Substitutions in a nanobody against a bacterial SH3 domain-containing protein

The surface this nanobody covers is a patch of strands and loops where tryptophans and tyrosines lie among many acidic side chains. It belongs to an SH3 domain-containing protein from Gammaproteobacteria. All structures and binding outcomes here are model predictions, so experiments might show something different.

Target sequence: MEYKVVKDYQDAPESPIRIVKGERLQLVEESNPEGDWANWILCRGENKEGWVPKQILVIENNEVTVLEDYVANEHNLTVGEILVQEHELNGWIWSKKLGNSEELAWAPLNHLRAV

Starting nanobody: QVQLVESGGGLVQAGDSLRLSCAASGRTFSTYAMGWFRQALGKEREFVAVINSFKGRTYYTDSVKGRFTISRDNAKNTVYLQMNSLKPEDTAVYYCARFAGGPGSGGRYADRYDYWGQGTQVTVSS

Folding the sequences together gives this model.
């Protein structure tokens, strides 16, 4: 499925969190469960922090265990770019830019329109 | 529920300084990024600054870099905007907002925020 960027997005983190299956991290915060940004967990480890999909975590009290390898790459987006979706999760698409097929990363659906 | 109340606005002259405050009520203030936005008459609301909860990293819109400083005092549940070298084009209603969470490094986009204050007017005369 293809999407066109209709609103710029320049909030991609410089150092996206990278985690591996079985890793344990602190649960710092949950995203607001209402609206477009639900089901993300702010996870913190030694010298790393980032938002992780709730679906790949087991949560116990204020700690999480990682269920699969994950890197929180995000695209920076300019209006008019075309994205090719691999899958959708929690208001974001894991996608590549048309014409640059090497890099998969998150893009926010509310900056996009299906084409 | 979260409530945000801005204060410190007013009428000043170009070149003056002003400090805005945003008092937050509600639980998890210290774990959320907080932002300032502004809206001039007849314009859309625009991003000014954000301070995140992790290591207090800050991001600014280009037009205020070097003049404005965002800071937070988690013990007082308060975020501040220090505005120096004010210009007439800084005239706007200034809003404090709380980041909703989820991906992103700084939350430069207003739709990323779930709670907003009522705003405080800043007017900069020449």

Numbering runs sequentially along each chain, with no antibody scheme. The nanobody makes most of its contacts through CDR3, its third binding loop, and a few through CDR1 and CDR2. Each mutant is made from and compared with the working design, meaning the best so far.

What happens when the nanobody takes Y32F in CDR1 and F54E in CDR2? Predicted binding is stronger, and this mutant becomes the working design. F32 still rests against the target's E29 but lacks the hydroxyl that hydrogen-bonds to it. E54 gives up the phenylalanine's packing with target R44 and E49 and brings a like charge near E49. Both changes look unfavorable, so the contacts do not explain the gain.

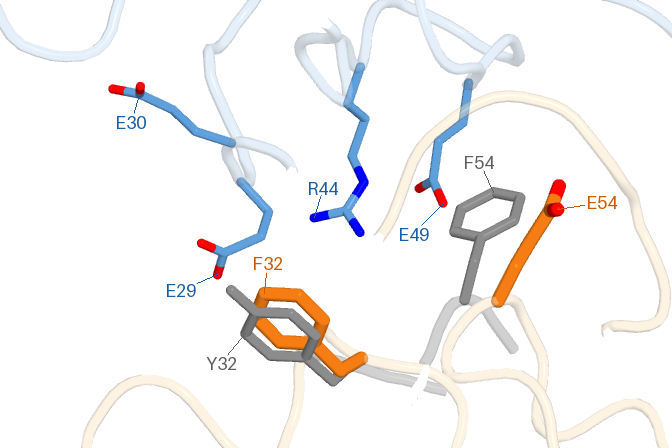
F54E and Y32F are shown near target E29, R44 and E49, with old side chains gray, new ones orange and target residues blue. These views use one predicted model apiece and draw its polar contacts as dashes; the discussion ignores those that don't recur across predictions.

How does F32N fare together with D114A in CDR3? Predicted affinity is about the same, so the working design stands. N32 hydrogen-bonds to target E29 and touches target W51, while the nanobody's S30 and T31 gain hydrogen bonds. A114 stays against the target's own N32 but loses the aspartate's hydrogen bond to it, and T31 loses some packing. Gains and losses may cancel.

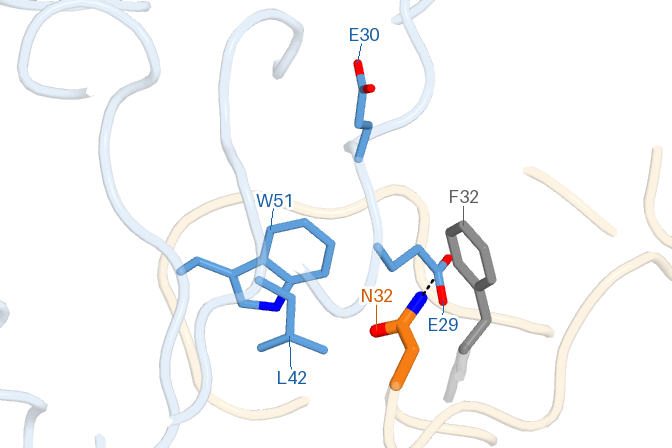
F32N is shown with target E29, E30, L42 and W51.

Does S105N in CDR3 make a difference? By the model, the mutant is about as likely to bind, and it is not kept. The serine hydrogen-bonds to the backbone of target D11 and A12, whereas the asparagine lies against target W51. The nanobody's G107 also loses its bond to D11. These bonds seem replaceable, perhaps because the new packing compensates.

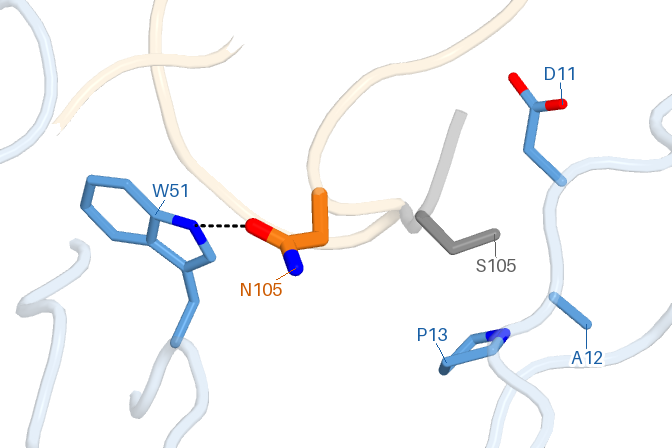
S105N is shown with target D11, A12, P13 and W51.

What if F32Y restores the tyrosine while P103M changes the middle of CDR3? Predicted affinity decreases, and both are dropped. Y32 touches target E29 without recovering its hydrogen bond. M103 keeps the proline's contacts with target W40, E74 and W92 and extends to A72 and W106, while the nanobody's T31 slips off target V28. The contacts give no clear cause, but they show that touching more residues need not improve a design.

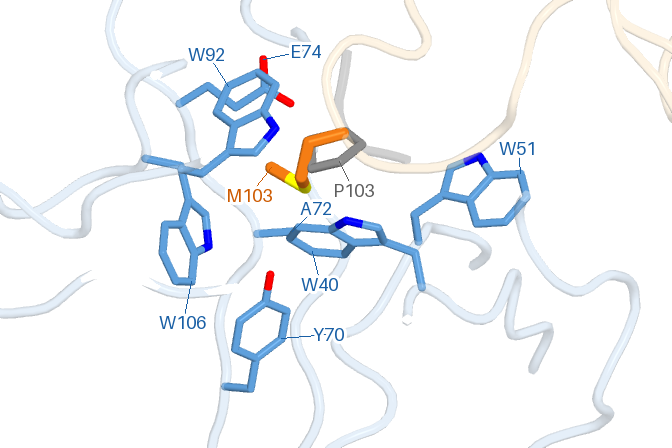
P103M is shown among target W40, A72, E74, W92 and W106.

What comes of pairing F29L in CDR1 with P103R? The model makes this mutant more likely to bind, and both substitutions enter the working design. Nanobody position 29 has no lasting target contact before or after. R103 lies against target W40, Y70, E74, W92 and W106 and hydrogen-bonds to Y70. Arginine suits such a pocket, since its flat, positive end is attracted to both aromatic rings and carboxylates. It is the likelier contributor, though the pairing leaves that unproven.

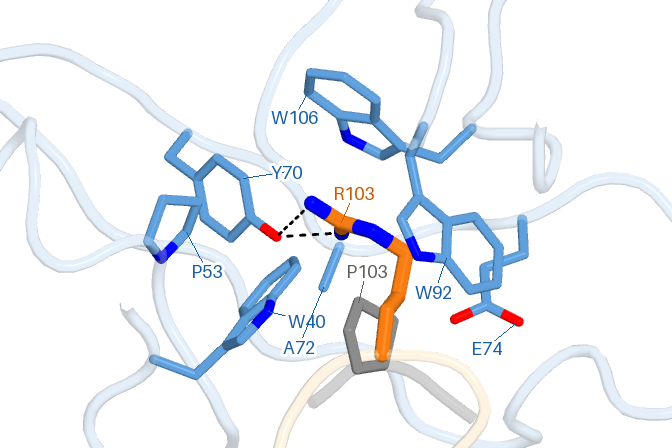
P103R is shown among target W40, Y70, E74, W92 and W106.

How does CDR3 respond to G104F with Y115H? Predicted binding is far weaker, and the mutant is discarded. In the working design, the G104 backbone hydrogen-bonds to target E74, and Y115 only grazes target N32. The mutant cannot be placed reliably on the target, so its contacts are unknown. A ring at 104 may crowd the site or prevent a bend that glycine allows.

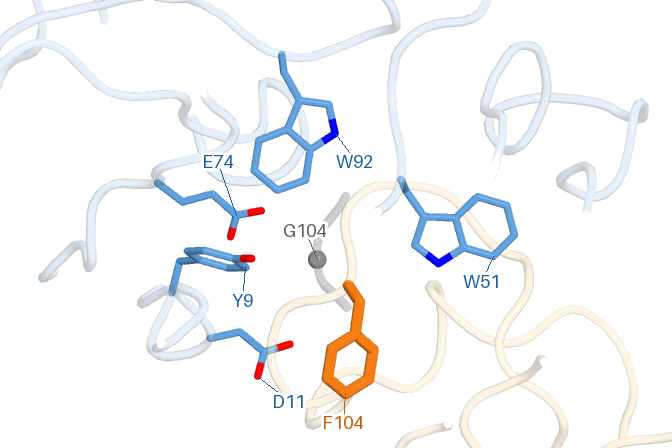
G104F, laid onto the earlier design's pose, is shown with target Y9, D11, W51, E74 and W92.

What about G104L with R108H, also in CDR3? Predicted affinity decreases sharply, with no dependable placement, and neither is kept. Leucine adds bulk where glycine meets target E74. Histidine, short and mostly neutral, is also unlikely to preserve the salt bridge from R108 to target D11. Either substitution could be responsible.

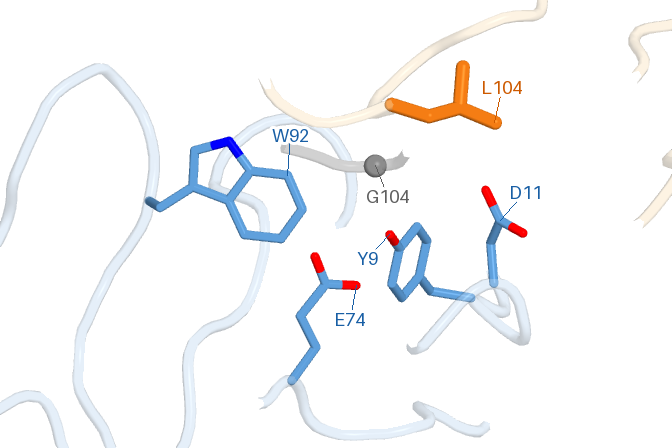
G104L is shown with target Y9, D11, E74 and W92.

What follows when R103P brings back the proline alongside R112N in CDR3? The mutant is less likely to bind, by the model, so both arginines stay. P103 touches target W40 and W92 but misses Y70, E74 and W106. N112 packs against target W37, which R112 only brushes, and hydrogen-bonds to target N110. Since position 112 gains contacts, the loss plausibly arises at 103, though the nanobody's A100 and D111 also lose contact with W37.

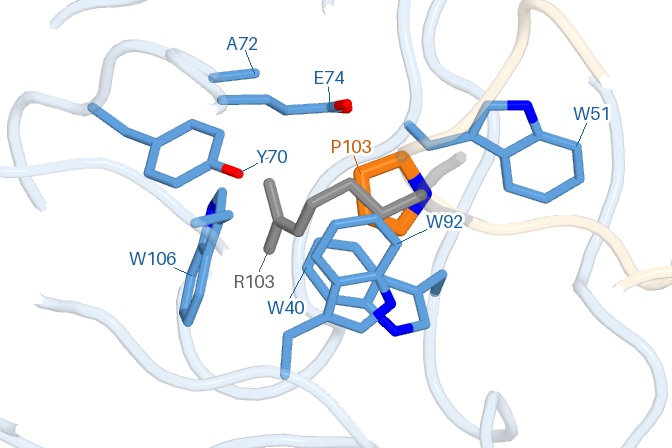
R103P is shown among target W40, Y70, E74, W92 and W106.

How do D111Y and D114G, late in CDR3, affect the design? Predicted binding is much weaker, and the aspartates are retained. D111 hydrogen-bonds to target W37 and N110, whereas Y111 settles against target P108, N110 and H111, bonding to the last. G114 loses the aspartate's hydrogen bond to target N32 and its packing with W37. The nanobody shifts, and its T31 and F32 leave target E29, suggesting that one or both aspartates help set its position.

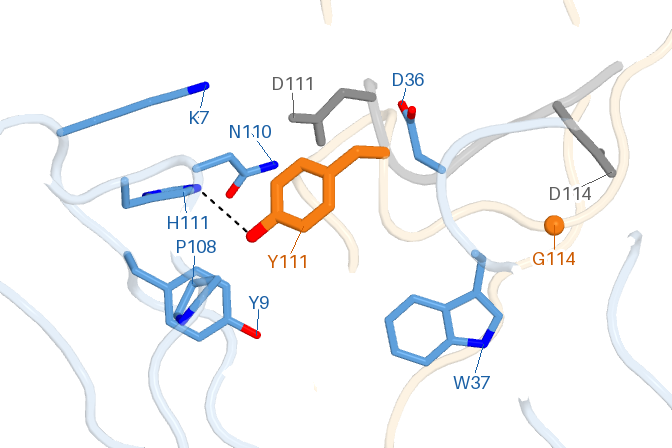
D111Y and D114G are shown with target W37, P108, N110 and H111.

What does F99G, near the start of CDR3, do on its own? Predicted affinity increases, and the substitution joins the working design. F99 leans on target W51, while glycine makes no persistent contact. Elsewhere, the nanobody's R103 gains a salt bridge to target E74 and its R112 a hydrogen bond to target N110, although other contacts go, including the bond from G104 to E74. Removing the ring may let the loop seat its arginines better.

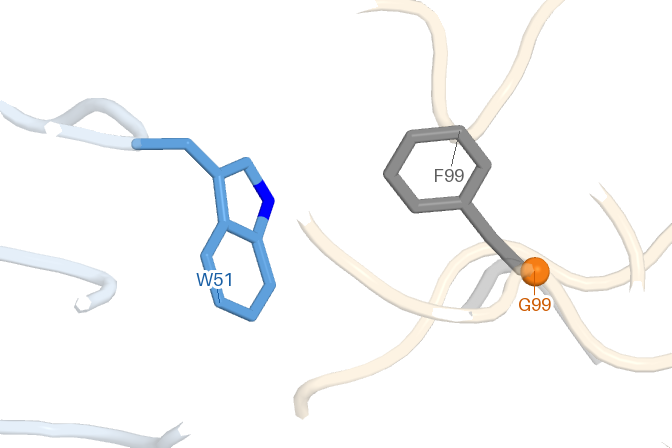
F99G is shown beside target W51.

What is the effect of D114Q alone? Binding is predicted to be weaker, so D114 stays. Glutamine still touches and hydrogen-bonds to target N32, but it loses the aspartate's contact with target W37. The nanobody's D111 also loses its backbone bond to W37, and its R27 a salt bridge to target E29. The aspartate's shorter reach or its charge may matter beyond the one hydrogen bond.

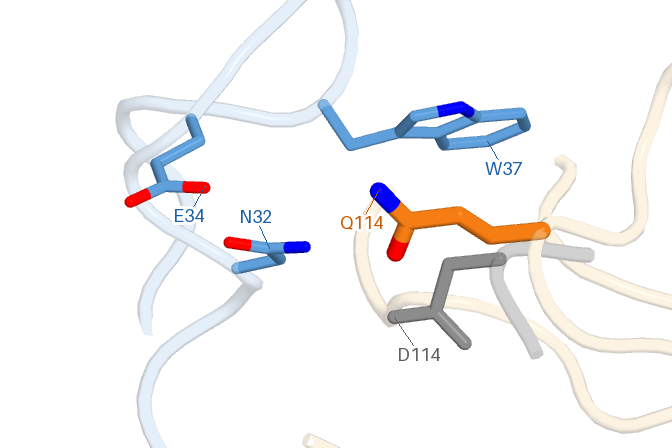
D114Q is shown with target N32, E34 and W37.

Where does R103P combined with Y109G in CDR3 lead? The model finds this mutant far less likely to bind, and it is set aside. Proline keeps only target W40 and W92, giving up the arginine's salt bridge and hydrogen bonds. Y109 nestles among target K7, Y9, D11 and H111 and hydrogen-bonds to the backbone of D8 and Q10, whereas G109 scarcely reaches D11. Two likely anchors go at once, so their shares cannot be separated.

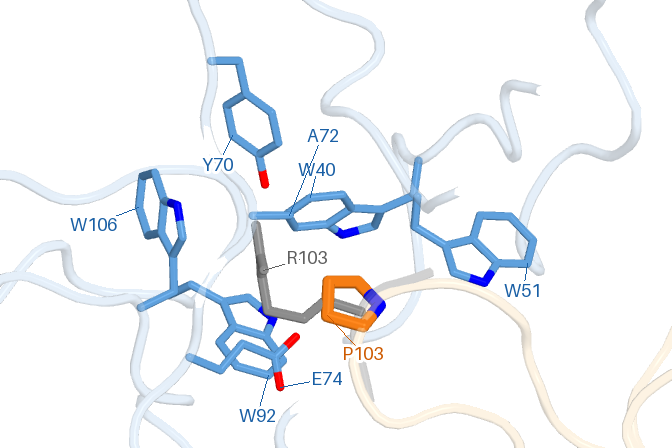
R103P is shown with target W40, Y70, A72, E74, W92 and W106.

How does R112Y compare with the working design? Predicted binding is essentially unchanged, and R112 remains. Like the arginine, the tyrosine lies against target W92 and hydrogen-bonds to target N110. A positive charge therefore seems dispensable here when another side chain supplies both contacts.

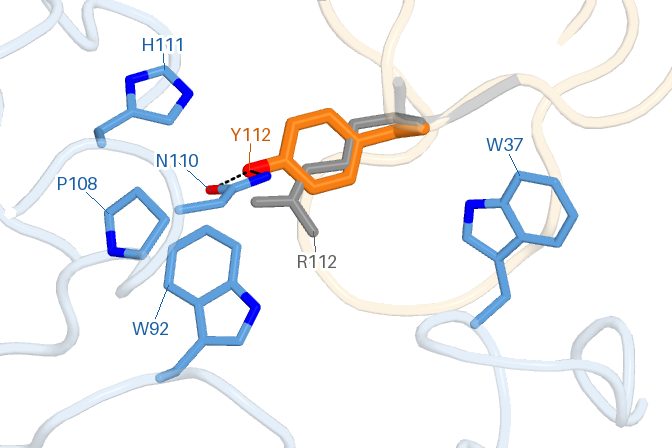
R112Y is shown with target W37, W92 and N110.

What results from changing CDR3's charges with G101D and D111K? Predicted affinity decreases greatly, and the mutant, which has no reliable placement, is dropped. G101 sits just within reach of target S31, W37 and W51, where an aspartate may be cramped or repelled by nearby acids. Lysine may upset the hydrogen bonds from D111 to target W37 and N110. Neither explanation is tested separately.

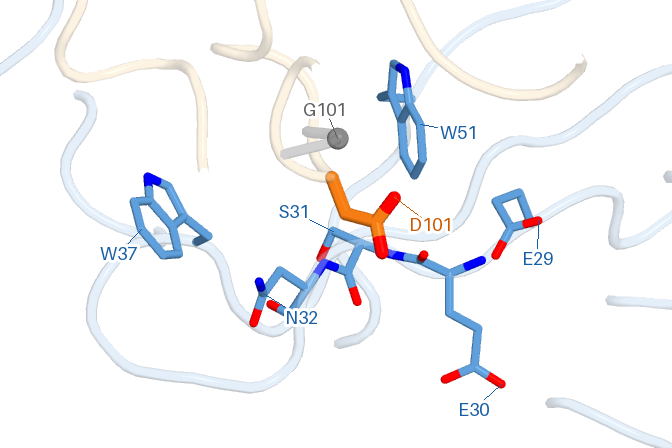
G101D, laid onto the earlier design's pose, is shown with target E29, E30, S31, W37 and W51.

What happens with Y109I alone? Modelled binding is far weaker, so the tyrosine stays. Isoleucine holds no stable target contact, and the nanobody adopts a different pose. Although hydrophobic, it lacks the flat ring that fits among target K7, Y9, D11 and H111, and has no hydroxyl to offer the nearby backbone. This single substitution supports reading Y109 as an anchor.

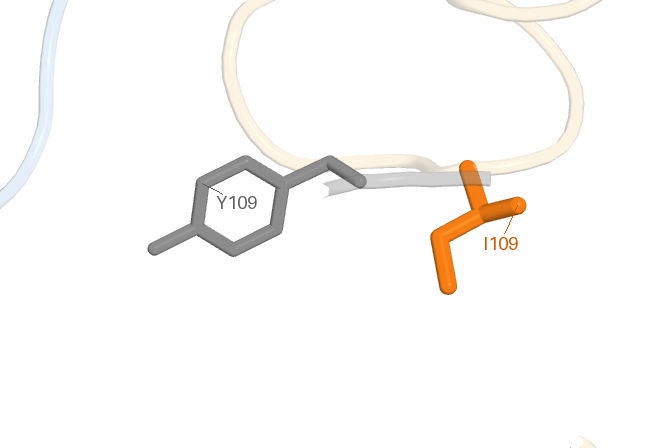
Y109I is shown with the old binder laid onto the new pose and no target residue close enough to draw.

How does the design fare with R27H in CDR1 and R103F? It is much less likely to bind, by the model, and neither substitution is adopted. H27 loses the salt bridge to target E29. F103 still contacts target W40, E74, W92 and W106, but loses the salt bridge to E74 and the hydrogen bonds to Y70 and the A72 backbone. Packing apparently cannot make up for two lost charges on this acidic surface, though either loss could dominate.

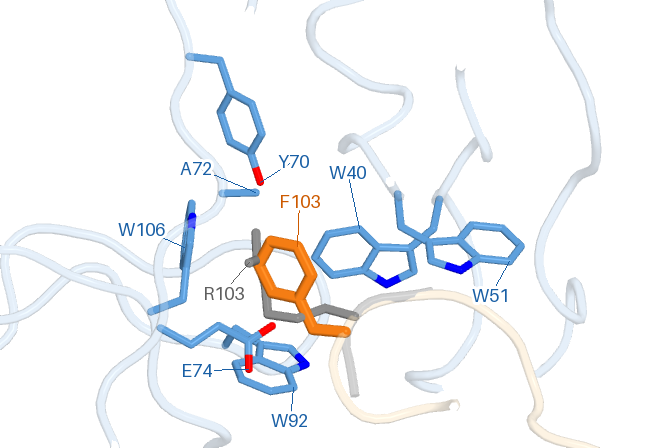
R103F is shown among target W40, Y70, A72, E74, W92 and W106.

The best design overall carries F29L, Y32F, F54E, F99G and P103R. Its predicted binding is far stronger than that of the starting nanobody, and its interface is modelled with confidence.

Final nanobody: QVQLVESGGGLVQAGDSLRLSCAASGRTLSTFAMGWFRQALGKEREFVAVINSEKGRTYYTDSVKGRFTISRDNAKNTVYLQMNSLKPEDTAVYYCARGAGGRGSGGRYADRYDYWGQGTQVTVSS

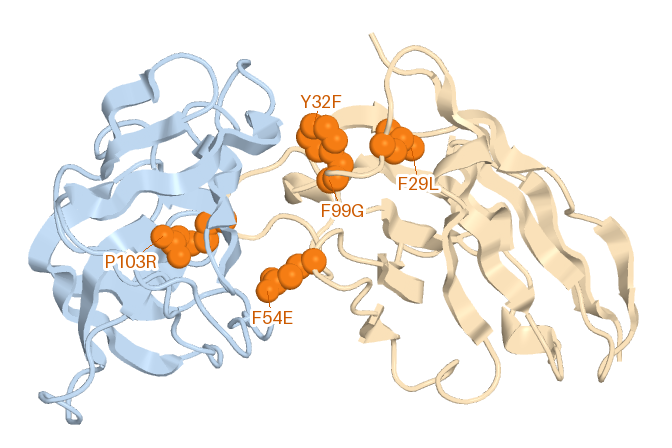
The whole final complex is shown with the target pale blue, the nanobody pale orange and the side chains that differ from the start as orange spheres.

The predictions favor a binder whose CDR3 carries the interface through positions 103 and 109. At 103 they favor arginine, which combines packing among the target's tryptophans with polar bonds to its Y70 and E74. At 109 they favor tyrosine, which both packs and hydrogen-bonds along the target loop from K7 to D11. In support, the binder's R27, R57 and R108 pair with target E29, E14 and D11, and aspartates at 111 and 114 hold target N110, W37 and N32. Glycine is preferred to phenylalanine at 99, while 112 accepts arginine or tyrosine.

The clearest substitutions to avoid are Y109I and, less severely, D114Q. On the evidence of paired substitutions, the predictions also discourage bulk at 104, an acid at 101, tyrosine or lysine at 111, and a nonpolar side chain at 103, even one that touches the same tryptophans.